# Substitutions in a minibinder against a predicted CoA-binding protein from Bacillaceae

The surface covered by the binder, on this predicted CoA-binding protein from Bacillaceae, consisted of several loops and parts of two helices, mixing hydrophobic and charged side chains with exposed backbone. All structures and outcomes here came from computation, and none was measured.

Target sequence: MVKHNSDQIKKLFTNTKTIAVVGLSDNPNRISYQVSRVMQSAGFKIIPVNPNIESALDEPAYATLYDIPESIEIVNVFRKSIFLKDIARATYNIGCPVLWAQQGVIDEELNCLYNDKLIVIMDTCIKLAYQQIGINRHN

Starting binder, 66 residues: NELYDRIQEALRQYEKIGKEKAAAELRKAMETARKQGDEELAQNIKEAGMQQAEIQGDDEFYALVQ

Computed backbone of the complex, before any changes:
């Protein structure tokens, strides 16, 4: 298991304005929505990436990462692990520096494949990581 | 936390061990956390299971974790 130290995580969040969330549900009762709402309330702009919805969290949704018309600092993933290699490729191709896969989302080859190309965080809830580092982020 | 790390391992192996065994591990861990008075940990464990259920589209597992 690859771990990132708390200073790396803190700097990563400090440098982040916009998070694209792949697999974000528009249903307020789903955990993907609830986690992303917490991050939005903390001051991050949330861009939903889900071809099956029109919007979530008052943001228009995009069908793919390639459709997003602005720069993204983190791609956060709520999708099955089998899709993670394709999502990592898209993350790299759009120039986003960080791929962050949620709990239970893992591809053991990614660190090797994207060494020096992406910061890859896997099997980690972005909300819990953010709350644990104690950044006081106000809009 | 060692209890949370065990749950991450069970969720990693979800397809190998099956939803009912994975859910049983989560429920046991949530109970352990509650007996320790750590409701935040119990909730974090529950949310980890709910994330896996949502990602897999597994409504039965979702119900088992609730």
């Amino acid at each position: 298991m690859v771990k990132h130290n708390s200073d790396q995580i803190k700097k990563l969040f400090t440098n982040t304005k916009t998070i694209a969330v792949v697999g974000l549900s528009d249903n307020p009762n789903r955990i993907s929505y609830q986690v992303s709402r917490v991050m939005q309330s903390a001051g991050f702009k949330i861009i939903p990436v889900n071809p099956n919805i029109e919007s979530a969290l008052d943001e228009p949704a995009y069908a793919t990462l390639y459709d997003i018309p602005e720069s993204i600092e983190i791609v956060n993933v709520f999708r099955k692990s089998i899709f993670l290699k394709d999502i990592a490729r898209a993350t790299y191709n759009i120039g986003c520096p960080v791929l962050w896969a949620q709990q239970g989302v893992i591809d053991e080859e990614l660190n090797c494949l994207y060494n020096d190309k992406l910061i890859v965080i896997m099997d980690t809830c972005i909300k819990l990581a953010y709350q644990q580092i104690g950044i006081n982020r106000h809009n | 936390n060692e209890l949370y790390d065990r749950i991450q391992e069970a969720l990693r192996q979800y397809e190998k061990i099956g939803k009912e065994k994975a859910a049983a591990e989560l429920r046991k861990a949530m109970e352990t956390a509650r007996k320790q008075g750590d409701e935040e940990l119990a909730q974090n464990i529950k949310e980890a299971g709910m994330q896996q259920a949502e990602i897999q589209g597994d409504d039965e597992f979702y119900a088992l974790v609730q």

The binder's third helix initially lay across the target's Ile31, Phe78 and Gln103. Its first helix reached the target's Asp123, and its fourth reached Arg30. Every substitution below was made in the binder, on the best design so far.

Trial 1. The Tyr4Leu and Met50Phe variant was predicted to bind about as well as the starting design. Leu4 gave up the tyrosine's hydrogen bond to the target's Gln103, while Phe50 rested against the target's Ile31, which methionine had only grazed. Loss and gain may have cancelled, and neither substitution was kept.

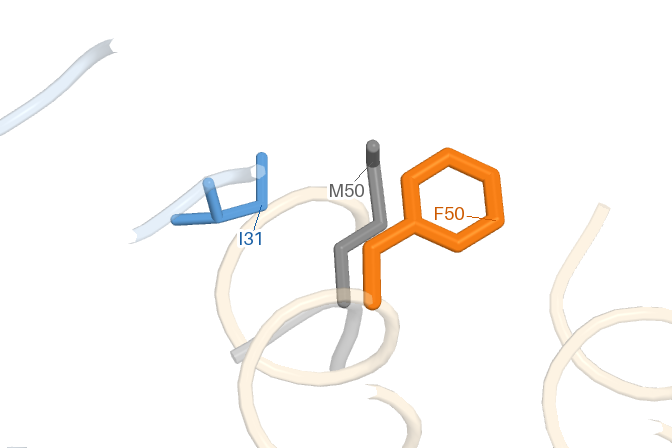
Met50Phe beside the target's Ile31, with the old side chain gray, the new one orange and target residues blue. Throughout, dashed lines are the polar contacts of just the one model drawn; only those that persist from model to model count as bonds in the text.

Trial 2. With Gln51Ser and Val65Ile applied, predicted binding was enhanced, and both were carried forward. Ser51 still touched the target's Ile31 but lacked the glutamine's hydrogen bonds to Gln102 and Gln103. The binder's Ala48 now met Gln103, perhaps because the third helix sat closer. Position 65 had no lasting target contact either way, but its contribution could not be excluded.

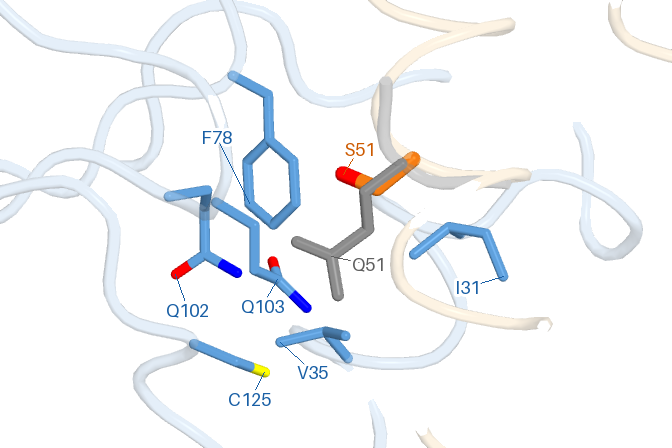
Gln51Ser with the target's Ile31, Phe78, Gln102 and Gln103.

Trial 3. Glu47Tyr and Glu54Gln left the binder far weaker in the prediction, with no reliable placement on the target. Glu47 had formed a salt bridge with the target's Lys127, and Glu54 had hydrogen-bonded to the target's Ser32 side chain and the backbone of Ile31 and Ser32. Both charges went at once, so neither could be singled out.

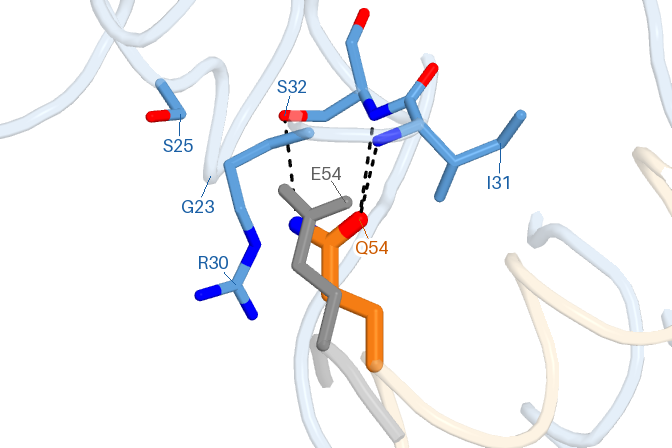
Glu54Gln with the target's Arg30, Ile31 and Ser32.

Trial 4. Ala22Leu and Glu47Asp made for essentially unchanged computed binding and were not kept. The shorter Asp47 still touched the target's Ile31 but no longer paired with Lys127, suggesting that this salt bridge was dispensable. Position 22, in the second helix, stayed out of the interface.

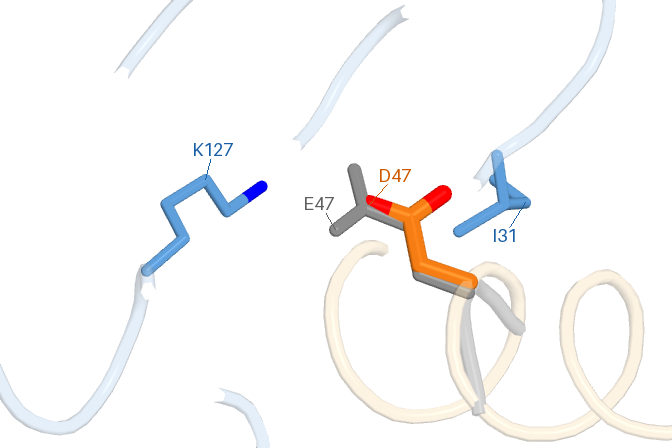
Glu47Asp with the target's Ile31 and Lys127.

Trial 5. For Glu31Lys and Ser51Asn, the model expected binding to fall. The binder's position 31 had no regular target contact before or after. Asn51 kept its contact with the target's Ile31 and added a hydrogen bond to the Gln103 backbone, so the contacts did not explain the decline.

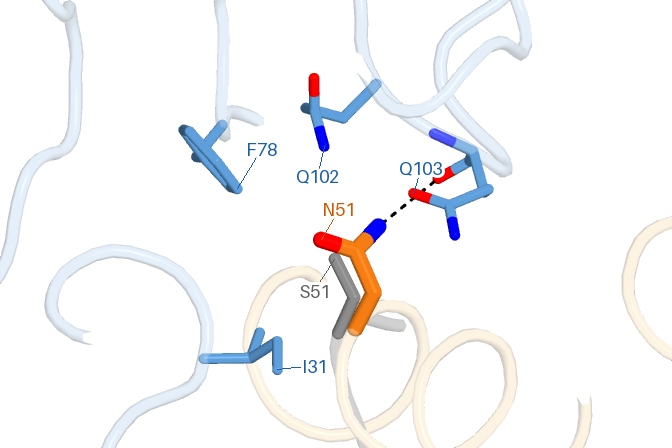
Ser51Asn with the target's Ile31, Phe78, Gln102 and Gln103.

Trial 6. The Glu54Lys variant was predicted to be a far worse binder than the best design so far, and no trustworthy complex emerged. A carboxylate suits exposed backbone NH groups like those of the target's Ile31 and Ser32. Lysine cannot accept their hydrogen bonds, and its charge was probably unwelcome beside the target's Arg30.

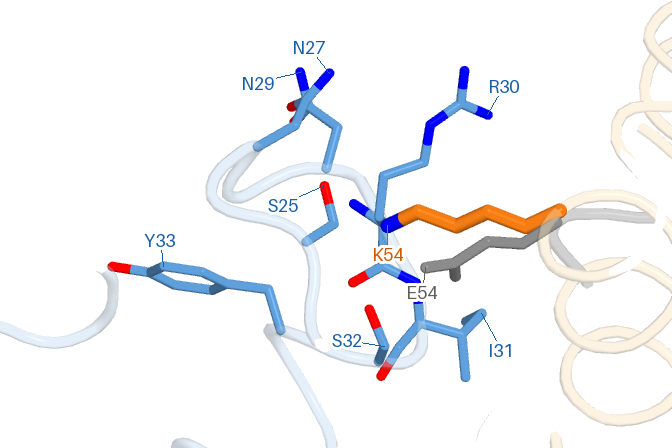
Glu54Lys, laid onto the earlier design's pose, with the target's Arg30, Ile31 and Ser32.

Trial 7. With Ser51Asn applied alone, modelled binding was reduced. Asparagine again bonded to the target's Gln103 backbone and now also touched Phe78, while the binder's Tyr4 lost its bond to Gln103. The extra bond may not have repaid the cost of burying a polar amide.

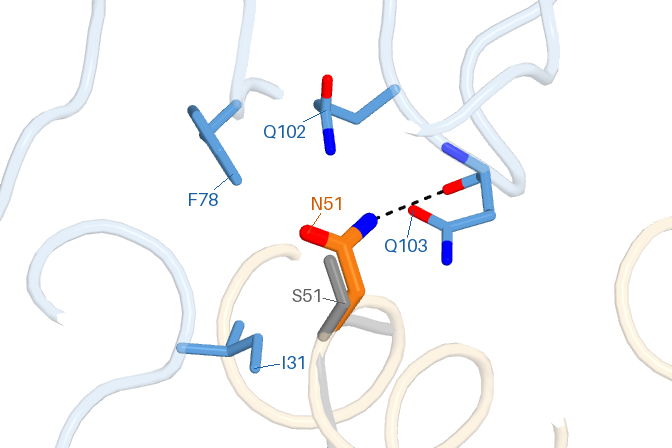
Ser51Asn among the target's Ile31, Phe78, Gln102 and Gln103.

Trial 8. Arg12Leu left the binder weaker in the prediction. Arginine had rested on the target's Ile106 and formed a salt bridge with Asp123. Leucine touched both, as well as Gly104, but hydrophobic contact apparently could not replace the charge pair.

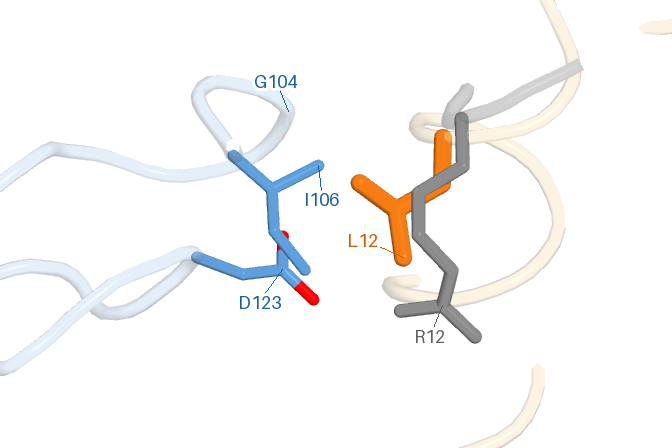
Arg12Leu with the target's Gly104, Ile106 and Asp123.

Trial 9. Ala23Leu and Met50Leu made for a better predicted binder, and both were carried forward. Leu50 lay against the target's Ile31 as methionine had, and position 23 stayed clear of the target. In the fourth helix, Asp59 regained a salt bridge with the target's Arg30, and Tyr62 engaged Arg30 and the Asn29 backbone, although Tyr4 and Ser51 lost contacts. The binder may have settled differently, but neither substitution could be credited alone.

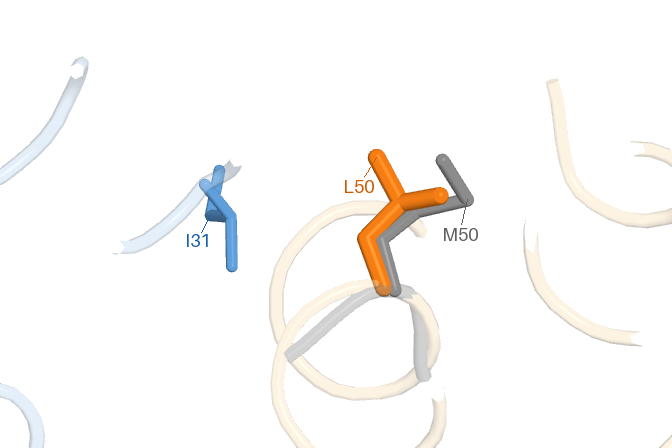
Met50Leu beside the target's Ile31.

Trial 10. For Gln8Met, the model expected binding to hold, and the glutamine stayed. Methionine traded a hydrogen bond to the target's Asp123 backbone for contact with Gln103, while the binder's Ala48 lost touch with Gln103. Position 8 seemed to accept either chemistry.

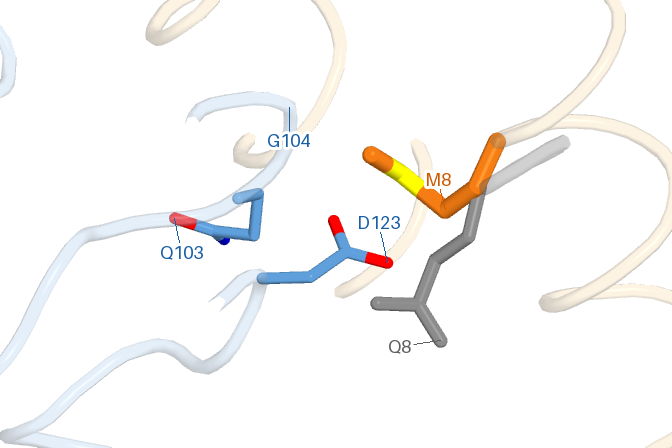
Gln8Met with the target's Gln103, Gly104 and Asp123.

Trial 11. The Glu54Gln and Ile55Met variant was predicted to bind far worse. Gln54 kept hydrogen bonds to the target's Ile31 backbone and Ser32 side chain, but lost the one to the Ser32 backbone, along with its charge. Met55 still met the target's Phe78 and Arg79, exchanging Lys80 for Val105. Trials 3 and 6 made position 54 the likelier cause, without clearing Met55.

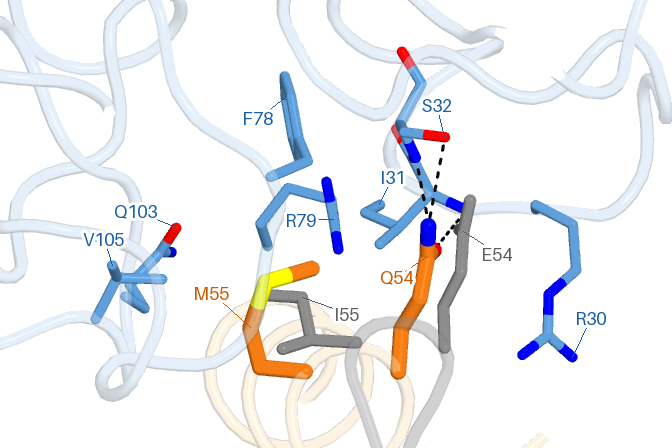
Glu54Gln and Ile55Met with the target's Arg30, Ile31, Ser32, Phe78, Arg79 and Val105.

Trial 12. With Leu50His applied, computed binding was reduced. Histidine still touched the target's Ile31, but the binder's Tyr62 lost its hold on Arg30 and the Ile31 backbone. The polar ring was probably a poorer partner than leucine for an isoleucine side chain.

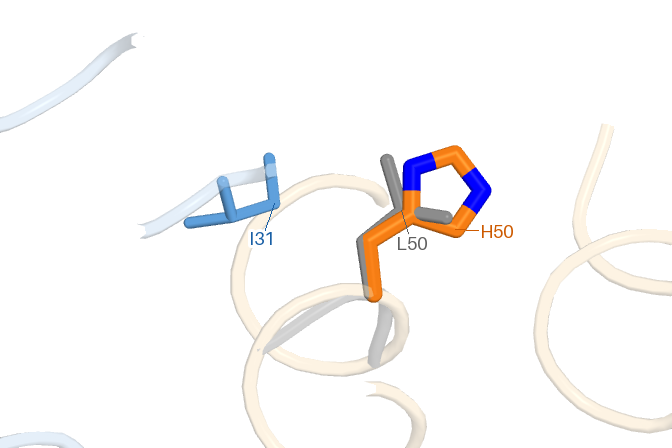
Leu50His beside the target's Ile31.

Trial 13. Gln52Ile left the binder stronger in the prediction and was carried forward. Glutamine had only brushed the target's Gln103 and Gly104, whereas isoleucine settled against Gln103. The binder's Tyr4 and Gln8 also engaged Gln103, and Tyr4 reached Leu128, though contacts with the target's Lys80 were lost. The branched hydrophobic side chain plausibly improved the fit around Gln103.

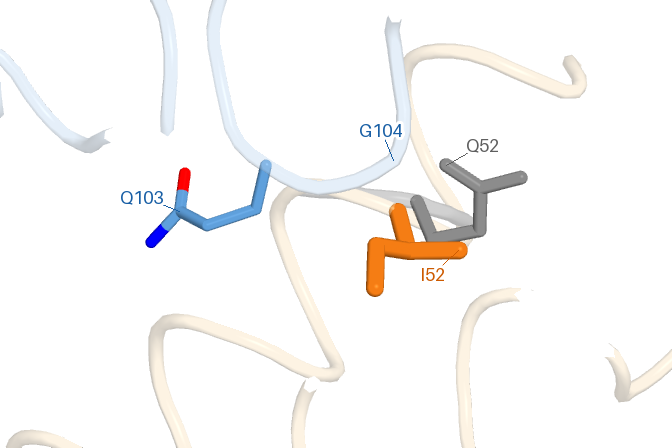
Gln52Ile with the target's Gln103 and Gly104.

Trial 14. Tyr4Arg and Arg12Pro made for a worse predicted binder. Arg4 lost the hydrogen bond to the target's Gln103 and hardly reached Leu128. Pro12 gave up the salt bridge to the target's Asp123 and the contact with Ile106, and proline may also have distorted the first helix. Either substitution could have done the damage.

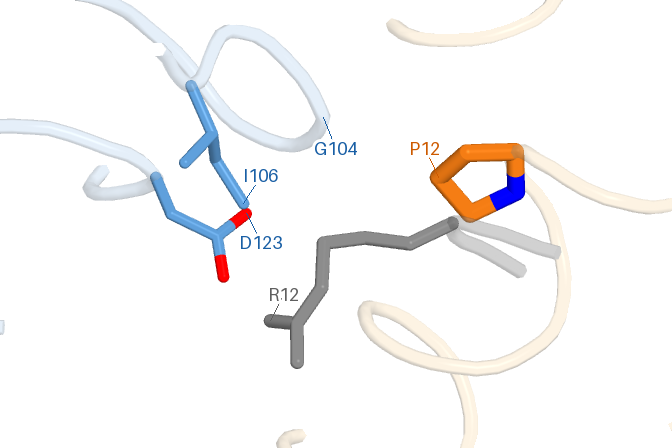
Arg12Pro with the target's Gly104, Ile106 and Asp123.

Trial 15. For Tyr4Met and Leu50Ile, the model expected binding to fall. Met4 made no hydrogen bond to the target's Gln103 and only skimmed Leu128, while Ile50 stayed against the target's Ile31. The binder's Glu54 also lost its bonds to Ser32, which may have mattered, though the responsible substitution was unclear.

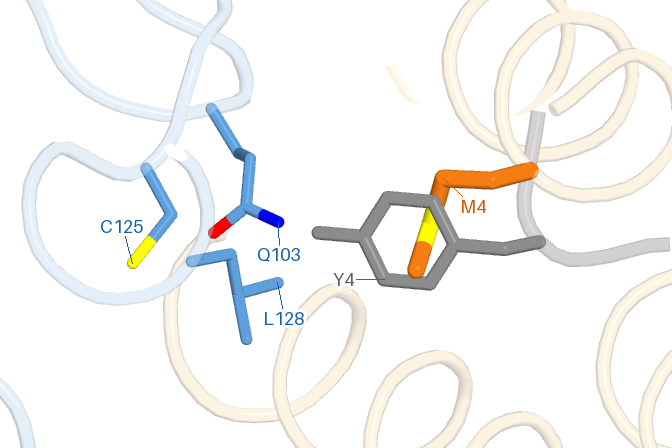
Tyr4Met with the target's Gln103, Cys125 and Leu128.

Trial 16. The Leu50Met variant was predicted to bind about as well as the best design so far, so leucine stayed. Both side chains lay against the target's Ile31. This reversal cast doubt on Met50Leu as the sole source of the gain in trial 9.

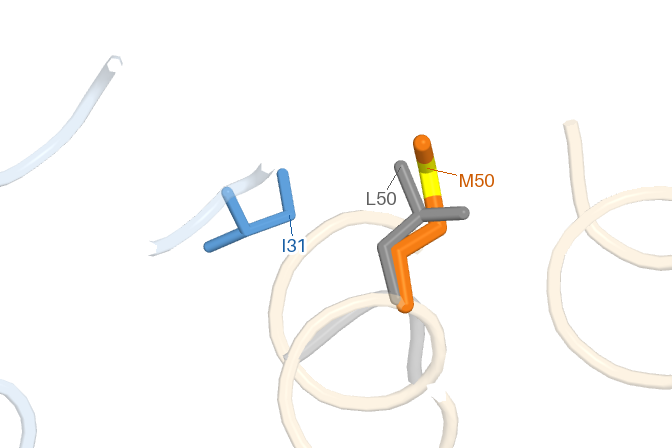
Leu50Met beside the target's Ile31.

Trial 17. With Arg6Glu and Ser51Met applied, modelled binding was maintained, and neither was kept. Position 6 stayed away from the target. Met51 lost serine's hydrogen bond to the target's Gln103 but spread across Ile31, Phe78, Gln102 and Gln103. Size alone therefore seemed an unlikely reason for asparagine's earlier result.

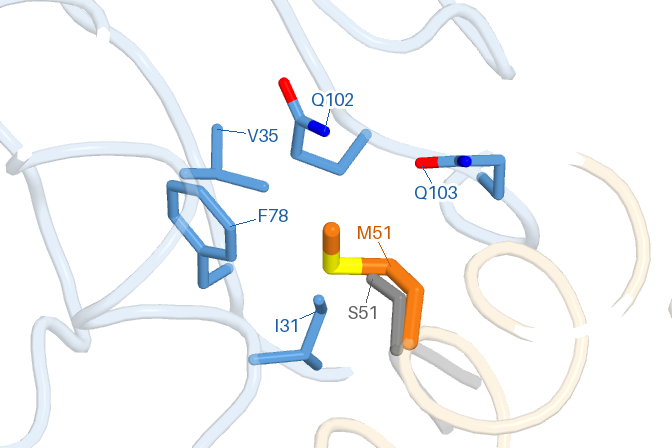
Ser51Met with the target's Ile31, Phe78, Gln102 and Gln103.

Trial 18. Ile55Leu and Asp59Thr left the binder far weaker in the prediction. Leu55 lost the target's Phe78 and shifted toward Lys80 and Gly104. Thr59 gave up the salt bridge to the target's Arg30, and the binder's Tyr62 also came away from that arginine. Either the hydrophobic fit or the charge pair could have been decisive.

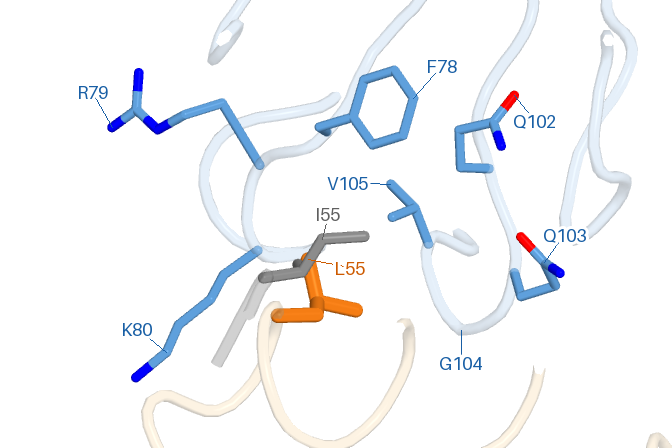
Ile55Leu with the target's Phe78, Arg79, Lys80, Gly104 and Val105.

The best design overall came from trial 13 and carried Ala23Leu, Met50Leu, Gln51Ser, Gln52Ile and Val65Ile. It was predicted to bind far better than the start, with a confidently modelled interface.

Final binder: NELYDRIQEALRQYEKIGKEKALAELRKAMETARKQGDEELAQNIKEAGLSIAEIQGDDEFYALIQ

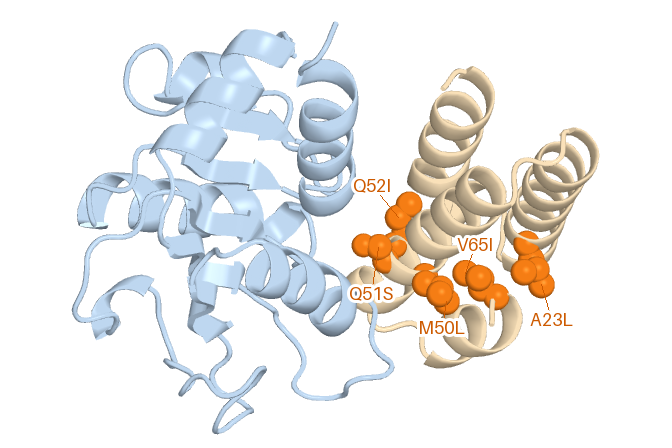
The final complex, with the target pale blue, the binder pale orange and side chains that differ from the start as orange spheres.

For this target, the predictions most clearly favored glutamate at binder position 54, facing the target's Ile31 and Ser32 backbone. They also favored Arg12 opposite the target's Asp123, isoleucine at 52 against Gln103, and leucine or methionine at 50 against Ile31. Serine or methionine suited position 51. Ile55 against the target's Phe78, Asp59 opposite Arg30 and Tyr4 near Gln103 looked worth keeping, although each was only changed alongside another residue. Positions 8 and 47 seemed more forgiving, accepting methionine and aspartate respectively. The predictions argued against losing the negative charge at 54 or the arginine at 12, and against histidine at 50 or asparagine at 51.